# A nanobody against a HEAT repeat domain-containing protein

The target was a HEAT repeat domain-containing protein from Oscillatoriales.

Target sequence: MIEDKSVKTSNVQNSVISTGNVVGNITNTHSTSAQQKNLTEAAAEIQQLLAQLSQSYPTTTAKEKRDLAIKAIEEIDKNPDIKAKVINALRAGGTAALMELINNPVVRILTPMLDSLLEDAN

Starting nanobody, numbered sequentially like the target: QVQLQESGGGLVQAGGSLRLSCAVSGSTVGIQTMDWYRQAPGKQRELVASLEYAGDTNYADSVKGRFTITRDNAKNTVYLQMNSLKPEDTAVYYCHADKYVYGSSSGFPDYWGQGTQVTVSS

The predicted pose of the binder on its target:
Amino acid sequence: MIEDKSVKTSNVQNSVISTGNVVGNITNTHSTSAQQKNLTEAAAEIQQLLAQLSQSYPTTTAKEKRDLAIKAIEEIDKNPDIKAKVINALRAGGTAALMELINNPVVRILTPMLDSLLEDAN
Amino acid sequence: QVQLQESGGGLVQAGGSLRLSCAVSGSTVGIQTMDWYRQAPGKQRELVASLEYAGDTNYADSVKGRFTITRDNAKNTVYLQMNSLKPEDTAVYYCHADKYVYGSSSGFPDYWGQGTQVTVSS
């Protein structure tokens, strides 16, 4: 796991396809408690949103997972408070760190979508 | 936007090997998969190999064990290593990207390269 499963890159950014390289985690000596709180708050909002959407939308097939991820982005976009929390967390800790805190089948699909949302916000 | 340019095609004898390259320029943010497709004369274009954002790979049954998709993030290039080539592998090979674009009405525009010819002689 030096690569992250992993990690699948890197870090990897600005590259054709990232293979996440999330080495920074809680053990980062100056990852401030404010940054960790930002990540935790945004992750909680996303986790709750995905749970709510999963009550209405199945995630059995790849298409269903993609459709749910799209709905999640749409709901974030409709809620300025949640969107701001998500953007702040992405800026502070990065998409990989944020998505590590979320347990849902669509995380792999949603991760590059959040990168696109962050790119648009910047 | 992203632009894809294939290279490395050519004429090779059955049993031989060839490596195709797909150079990626522009923004890779939002890419879900990078894929290789092929189209033989008179046939429909078919998926050959796929590399997902998280690093997972998938292959058509007809090439499994002989073809390998990889990437070099430093060069923004995706490769298709083709070993043990057979006459039925003769086709135009296309690089393809499945990319999410936040704010786009289509959401997932397709990006295609121009194709590179691979001809396997018996």

All structures and binding changes described here were computational predictions, not measurements.

## 1. Y102R and F108Y

The starting design was the first incumbent, the best so far. In its CDR3, Y102 lay against target I73, D77, S116, L117 and D120 and hydrogen-bonded to D77, K83 and S116, while F108 rested on target R66 and I70. With Y102R and F108Y, predicted binding suffered, and the incumbent stayed.

The pose moved. R102 formed salt bridges with D77 and D120 but brought its positive charge near K83, and Y108 only grazed R66. The new ion pairs apparently did not repay the lost packing, though neither change could be blamed alone.

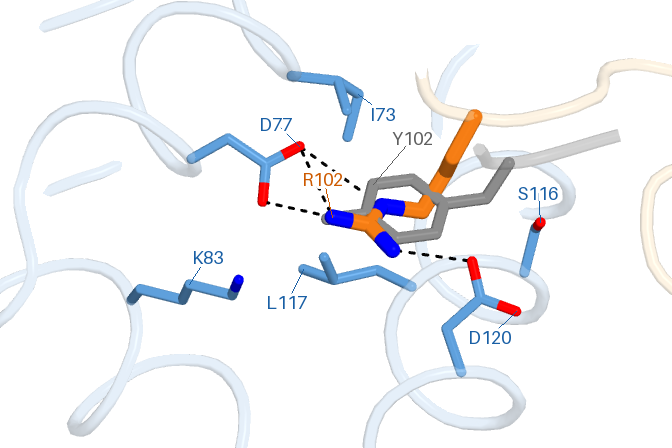
Y102R among target I73, D77, K83, S116, L117 and D120, with the old side chain gray, the new orange and target residues blue. These views use one predicted model apiece and draw its polar contacts as dashes; the discussion ignores those that don't recur across predictions.

## 2. T33S

T33S removed a methyl group from a CDR1 residue that had no lasting contact with the target. The mutant's estimated affinity exceeded the incumbent's, and S33 was carried forward. The serine made no steady contact either, so the contacts left the gain unexplained.

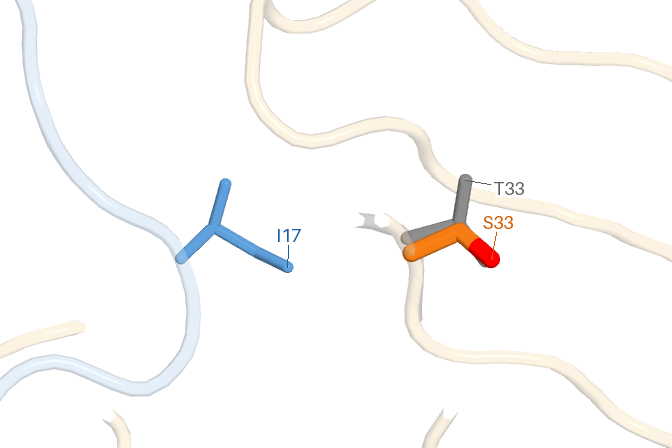
T33S, shown with target I17.

## 3. V29F

V29F placed an aromatic ring in CDR1, where valine had nestled against target D115, S116 and E119. Predicted affinity fell, and valine was kept. F29 still met D115 and E119 but lost S116, suggesting that the ring fitted this helical surface less closely than a compact side chain.

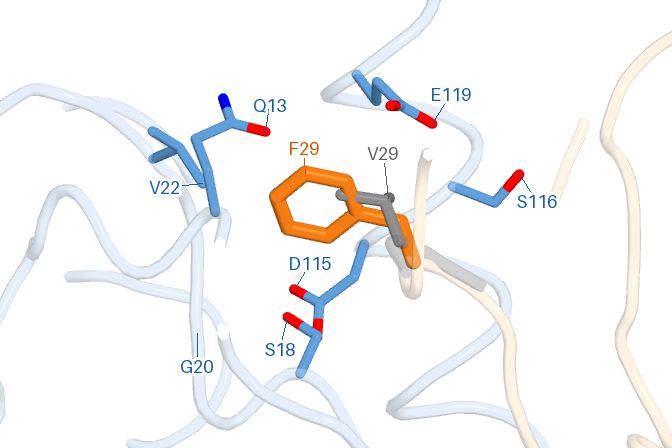
V29F near target D115, S116 and E119.

## 4. D56P and Y102L

D56P removed a CDR2 carboxylate paired with target R108, and Y102L replaced the tyrosine that reached from target I73 to D120. The mutant reduced modelled binding and was set aside.

P56 scarcely reached R108. L102 touched D77, L117 and D120 without the tyrosine's hydrogen bonds. Elsewhere, binder E52 paired with R108, Y100 met target I73 and F108 met target M113, but these gains seemed insufficient to offset the combined losses.

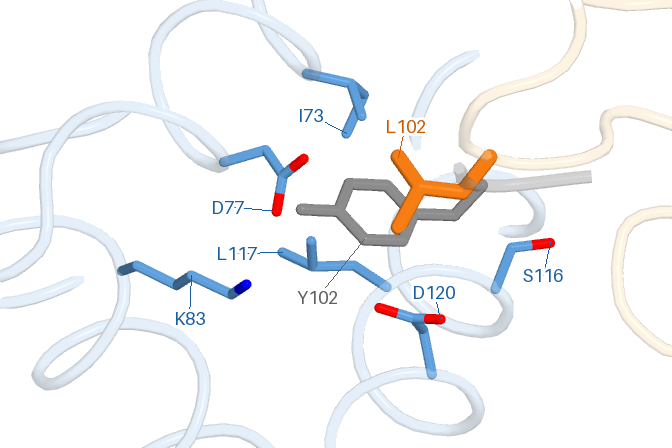
Y102L among target I73, D77, K83, S116, L117 and D120.

## 5. G30R

G30R put a long, charged side chain on a CDR1 glycine that had only brushed target P112 and S116. The predicted result was a large setback, and glycine stayed. No reliable binding pose emerged. Arginine may have lacked room so close to the helix, or the loop may have needed glycine's flexibility.

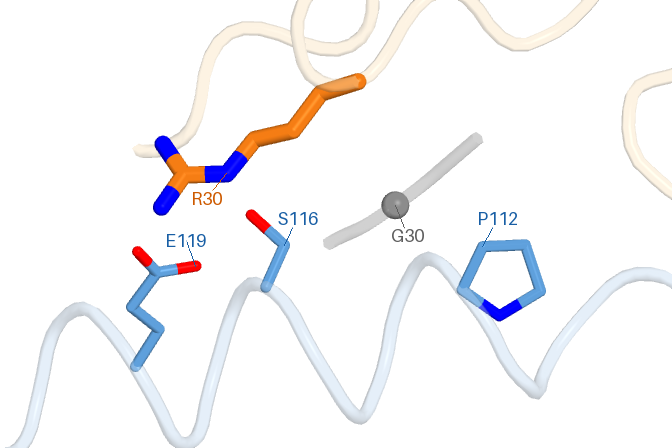
G30R near target P112, S116 and E119.

## 6. V29L and Y100I

V29L lengthened the side chain facing target D115, S116 and E119. Y100I replaced a CDR3 tyrosine that lay on target M113 and S116 and hydrogen-bonded to S116 through its backbone. Predicted binding suffered severely, and both changes were dropped.

The complex could not be placed with confidence. Losing the ring's broad face was a plausible cause, but this mutant could not separate that from the leucine's effect.

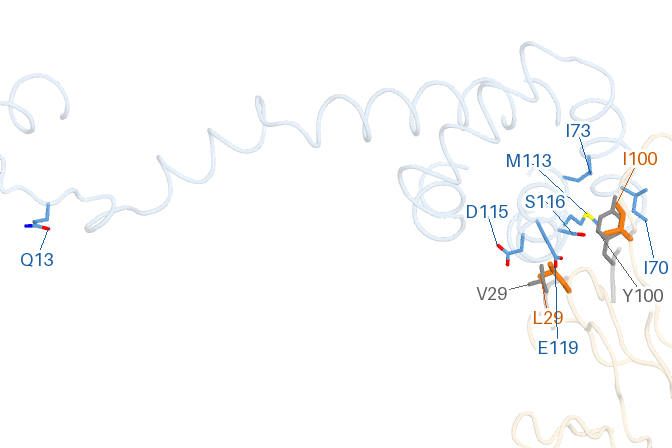
V29L and Y100I with target I70, I73, M113, D115, S116 and E119.

## 7. Y102Q

Y102Q kept a polar tip but removed the ring that touched target I73, D77, S116, L117 and D120. Estimated affinity was far below that of the incumbent, which remained.

In an altered pose, Q102 held only a hydrogen bond to D77, while binder F108 gained target M113. This isolated change suggested that the site needed tyrosine's combination of a broad nonpolar face and a hydrogen-bonding tip.

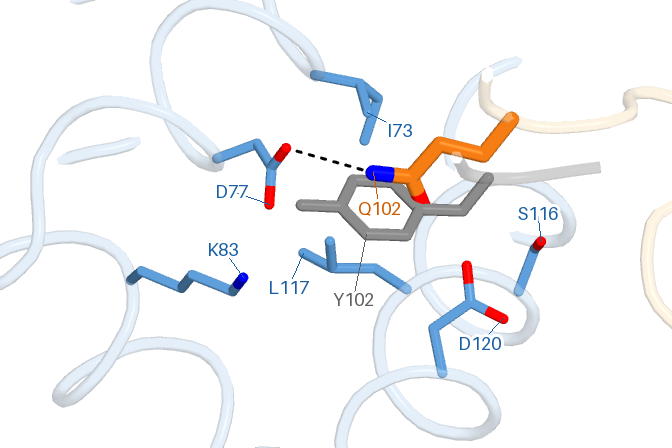
Y102Q among target I73, D77, K83, S116, L117 and D120.

## 8. P109V

P109V replaced a CDR3 proline that had no steady target contact. Predicted affinity rose, and the mutant became the incumbent, carrying S33 and V109.

The valine also stayed off the target, but its neighbor F108 gained contact with target M113. Releasing proline's backbone constraint may have let that ring settle onto the methionine.

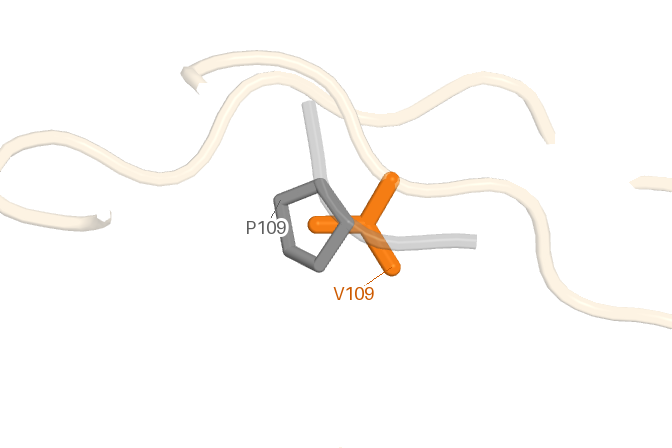
P109V, with no target residue close enough to be drawn.

## 9. D98L and V101L

In CDR3, D98L removed a salt bridge with target R66, and V101L enlarged a residue that just skimmed target S116. Together they did essentially nothing to modelled binding, and neither was adopted.

The pose shifted, with L98 lying against R66 and L101 still marginal. Packing along the arginine may have partly replaced the ion pair, although opposing effects of the two changes were also possible.

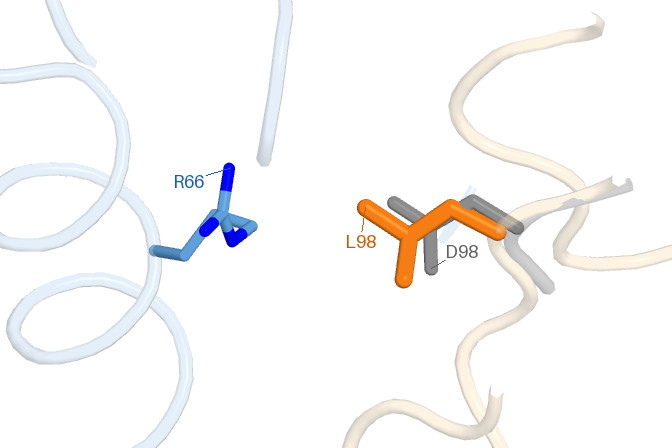
D98L beside target R66.

## 10. V29I and Y53W

V29I added a carbon to the side chain on target D115, S116 and E119, and Y53W enlarged a CDR2 ring resting on target T111 and P112. The predicted result was an improvement, and both changes joined the incumbent.

The pose adjusted. I29 kept valine's partners, whereas W53 extended its packing to target R108 and hydrogen-bonded to that residue's backbone. An indole offers both a wider face and an NH donor, which could explain the gain, but this mutant alone could not assign credit.

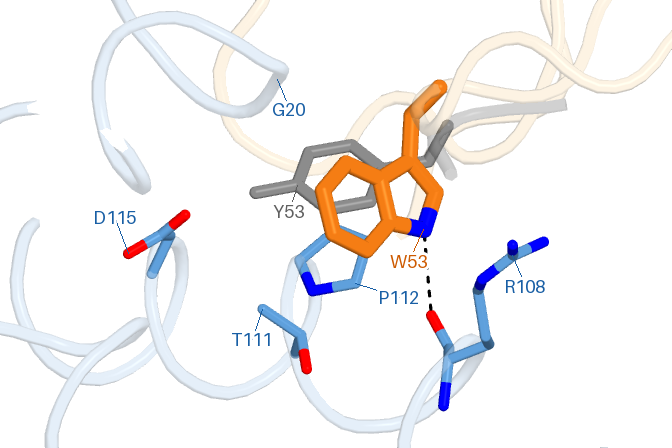
Y53W near target R108, T111 and P112.

## 11. D98Y

D98Y exchanged the aspartate paired with target R66 for an aromatic residue. Predicted binding suffered greatly, and aspartate was retained.

Y98 lay against R66 in a displaced pose. Since the earlier leucine mutant had tolerated losing the charge, the ring's bulk probably contributed to the damage.

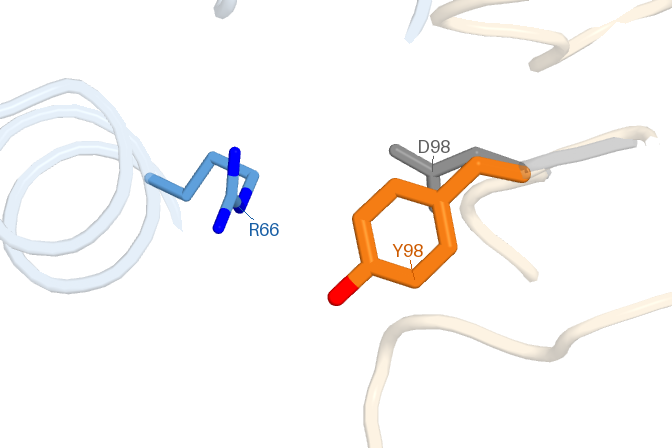
D98Y beside target R66.

## 12. I29T and D56E

I29T introduced a hydroxyl against target D115, S116 and E119, and D56E lengthened the acid paired with target R108. Estimated affinity was lower than the incumbent's, so neither was kept.

T29 preserved the packing and added a hydrogen bond to E119, while E56 maintained the salt bridge. The contacts did not explain the decline, though burying a hydroxyl or ordering a longer side chain can carry a cost.

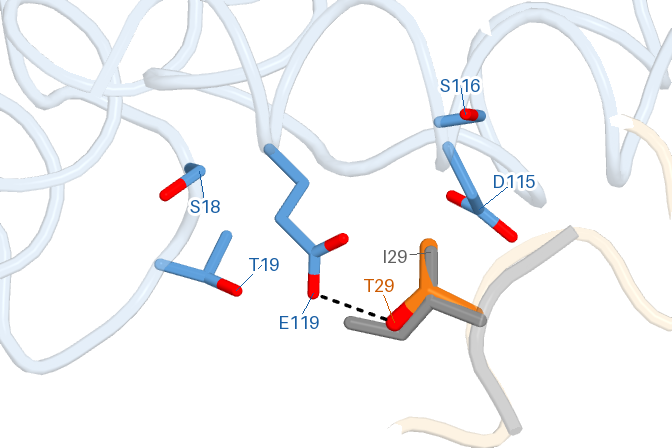
I29T near target D115, S116 and E119.

## 13. D56E and Y100K

D56E again lengthened the partner of target R108, this time alongside Y100K, which replaced the ring on target M113 and S116 with a flexible cation. Predicted affinity fell steeply, and the incumbent stood.

No dependable pose was found. Because the previous E56 mutant had kept its pose, suspicion fell mainly on lysine, whose charge would suit a methionine surface poorly.

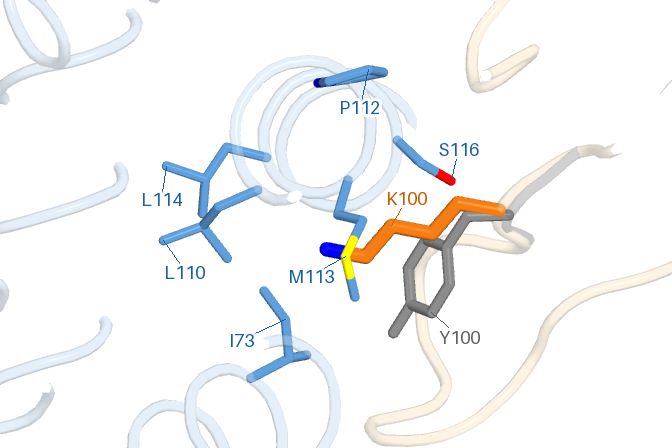
Y100K, overlaid on the earlier design's pose, with target I73, L110, P112, M113, L114 and S116.

## 14. I29V

I29V restored the original residue against target D115, S116 and E119 while leaving W53 in place. It did essentially nothing to predicted binding, and isoleucine stayed.

Valine touched the same residues despite a change in pose. The two side chains appeared interchangeable, which pointed to Y53W as the main source of the gain in mutant 10.

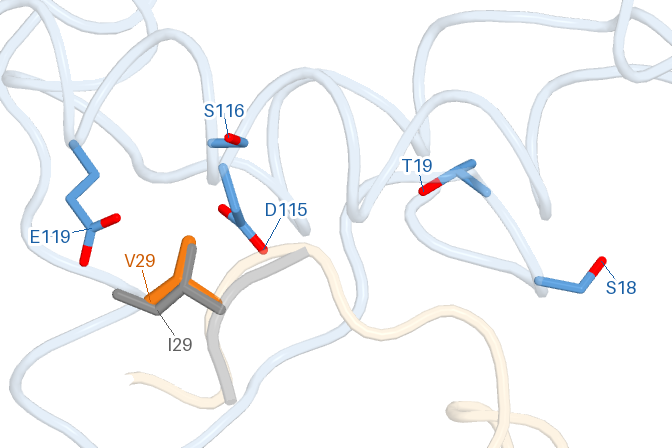
I29V near target D115, S116 and E119.

## 15. T28V

T28V swapped a hydroxyl for a methyl group at a CDR1 position without steady target contact. The prediction was a setback, and threonine was kept.

V28 made no lasting contact either, yet binder W53 lost its hydrogen bond to target R108 and its packing on R108 and P112. The threonine may have supported the arrangement of the loops indirectly.

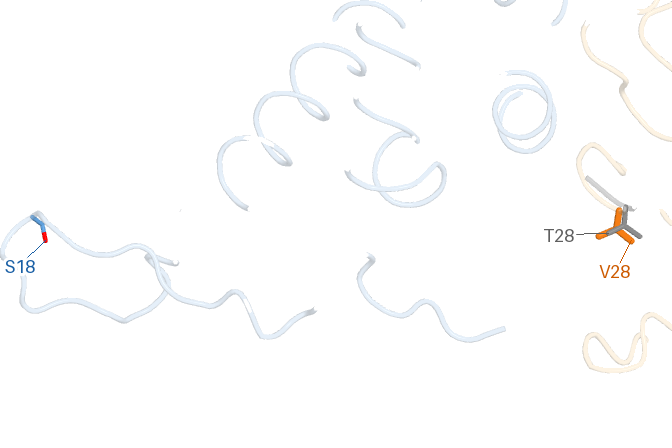
T28V, shown with target S18.

## 16. Y100T

Y100T substituted a small polar residue for the tyrosine lying on target M113 and S116. Predicted binding suffered badly, and tyrosine remained.

Once more there was no trustworthy pose, this time from a single change. Together with the isoleucine and lysine mutants, this implied that the aromatic ring helped anchor the interface.

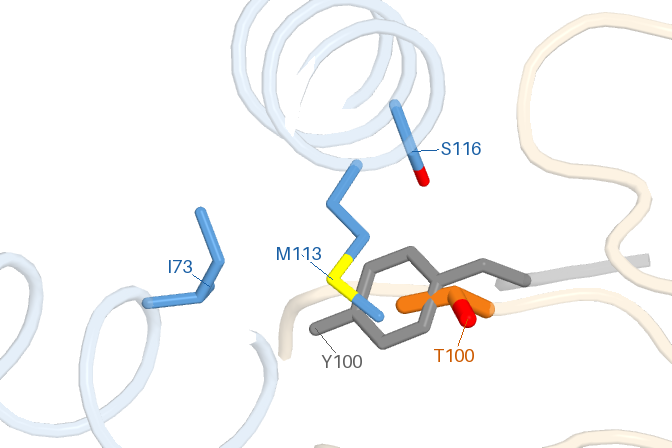
Y100T near target I73, M113 and S116.

## 17. A54I

A54I enlarged a CDR2 alanine that sat against target R108. Estimated affinity was below the incumbent's, and the change was discarded.

I54 reached target T111 and P112 as well as R108, but the pose moved. Binder W53 lost its hold on R108, and binder S27 lost its hydrogen bond to target E119. Isoleucine seemed to compete for the surface that tryptophan had used.

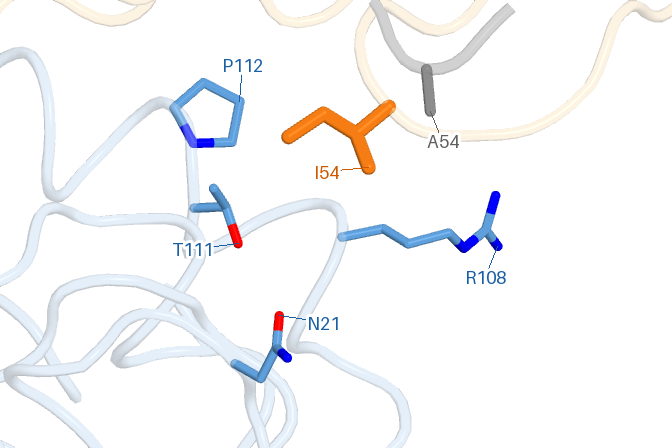
A54I near target R108, T111 and P112.

## 18. I29V and D98L

I29V trimmed the residue on target D115, S116 and E119, and D98L removed the charge facing target R66. Predicted affinity fell, and the incumbent was retained.

V29 kept its partners and L98 rested on R66, but in the shifted pose binder W53 let go of target R108 and T111. Each change had appeared in a neutral mutant, so tolerance of L98 probably depended on the rest of the binder.

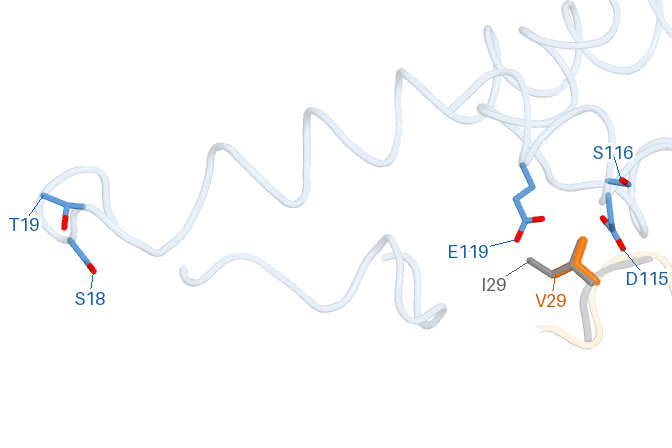
I29V, here combined with D98L, near target D115, S116 and E119.

## What the predictions favored

The best design was mutant 10, carrying V29I, T33S, Y53W and P109V. Its interface was modelled with confidence, and its predicted binding was far better than that of the starting design.

Final sequence: QVQLQESGGGLVQAGGSLRLSCAVSGSTIGIQSMDWYRQAPGKQRELVASLEWAGDTNYADSVKGRFTITRDNAKNTVYLQMNSLKPEDTAVYYCHADKYVYGSSSGFVDYWGQGTQVTVSS

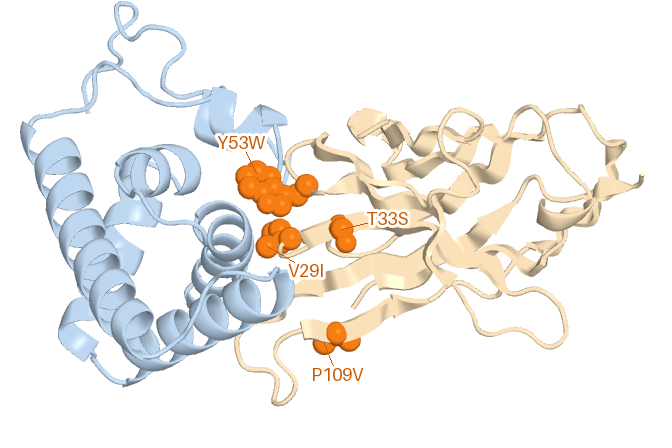
The final complex, with the target pale blue, the binder pale orange and side chains that differ from the start as orange spheres.

The predictions favored aromatic residues on the target's helices. Binder Y100 covered target M113 and S116, Y102 combined packing with hydrogen bonds to target D77 and K83, and F108 lay on target R66, I70 and M113. Tryptophan was preferred at binder position 53, where it spanned target R108, T111 and P112.

Around these anchors, binder D98 paired with target R66, and E52 and D56 with target R108, while S27 hydrogen-bonded to target E119 and Q32 to the backbone of target I109. Binder position 29 suited valine or isoleucine, and the small G30 and A54 were best left alone. Away from direct contact, the binder fared better with T28, S33 and V109.

The predictions argued against removing the ring at binder position 100 or 102, and against bulky replacements at 29, 30, 54 or 98. An added contact was a poor bargain when it came with the loss of an established one, especially the hold of W53 on target R108.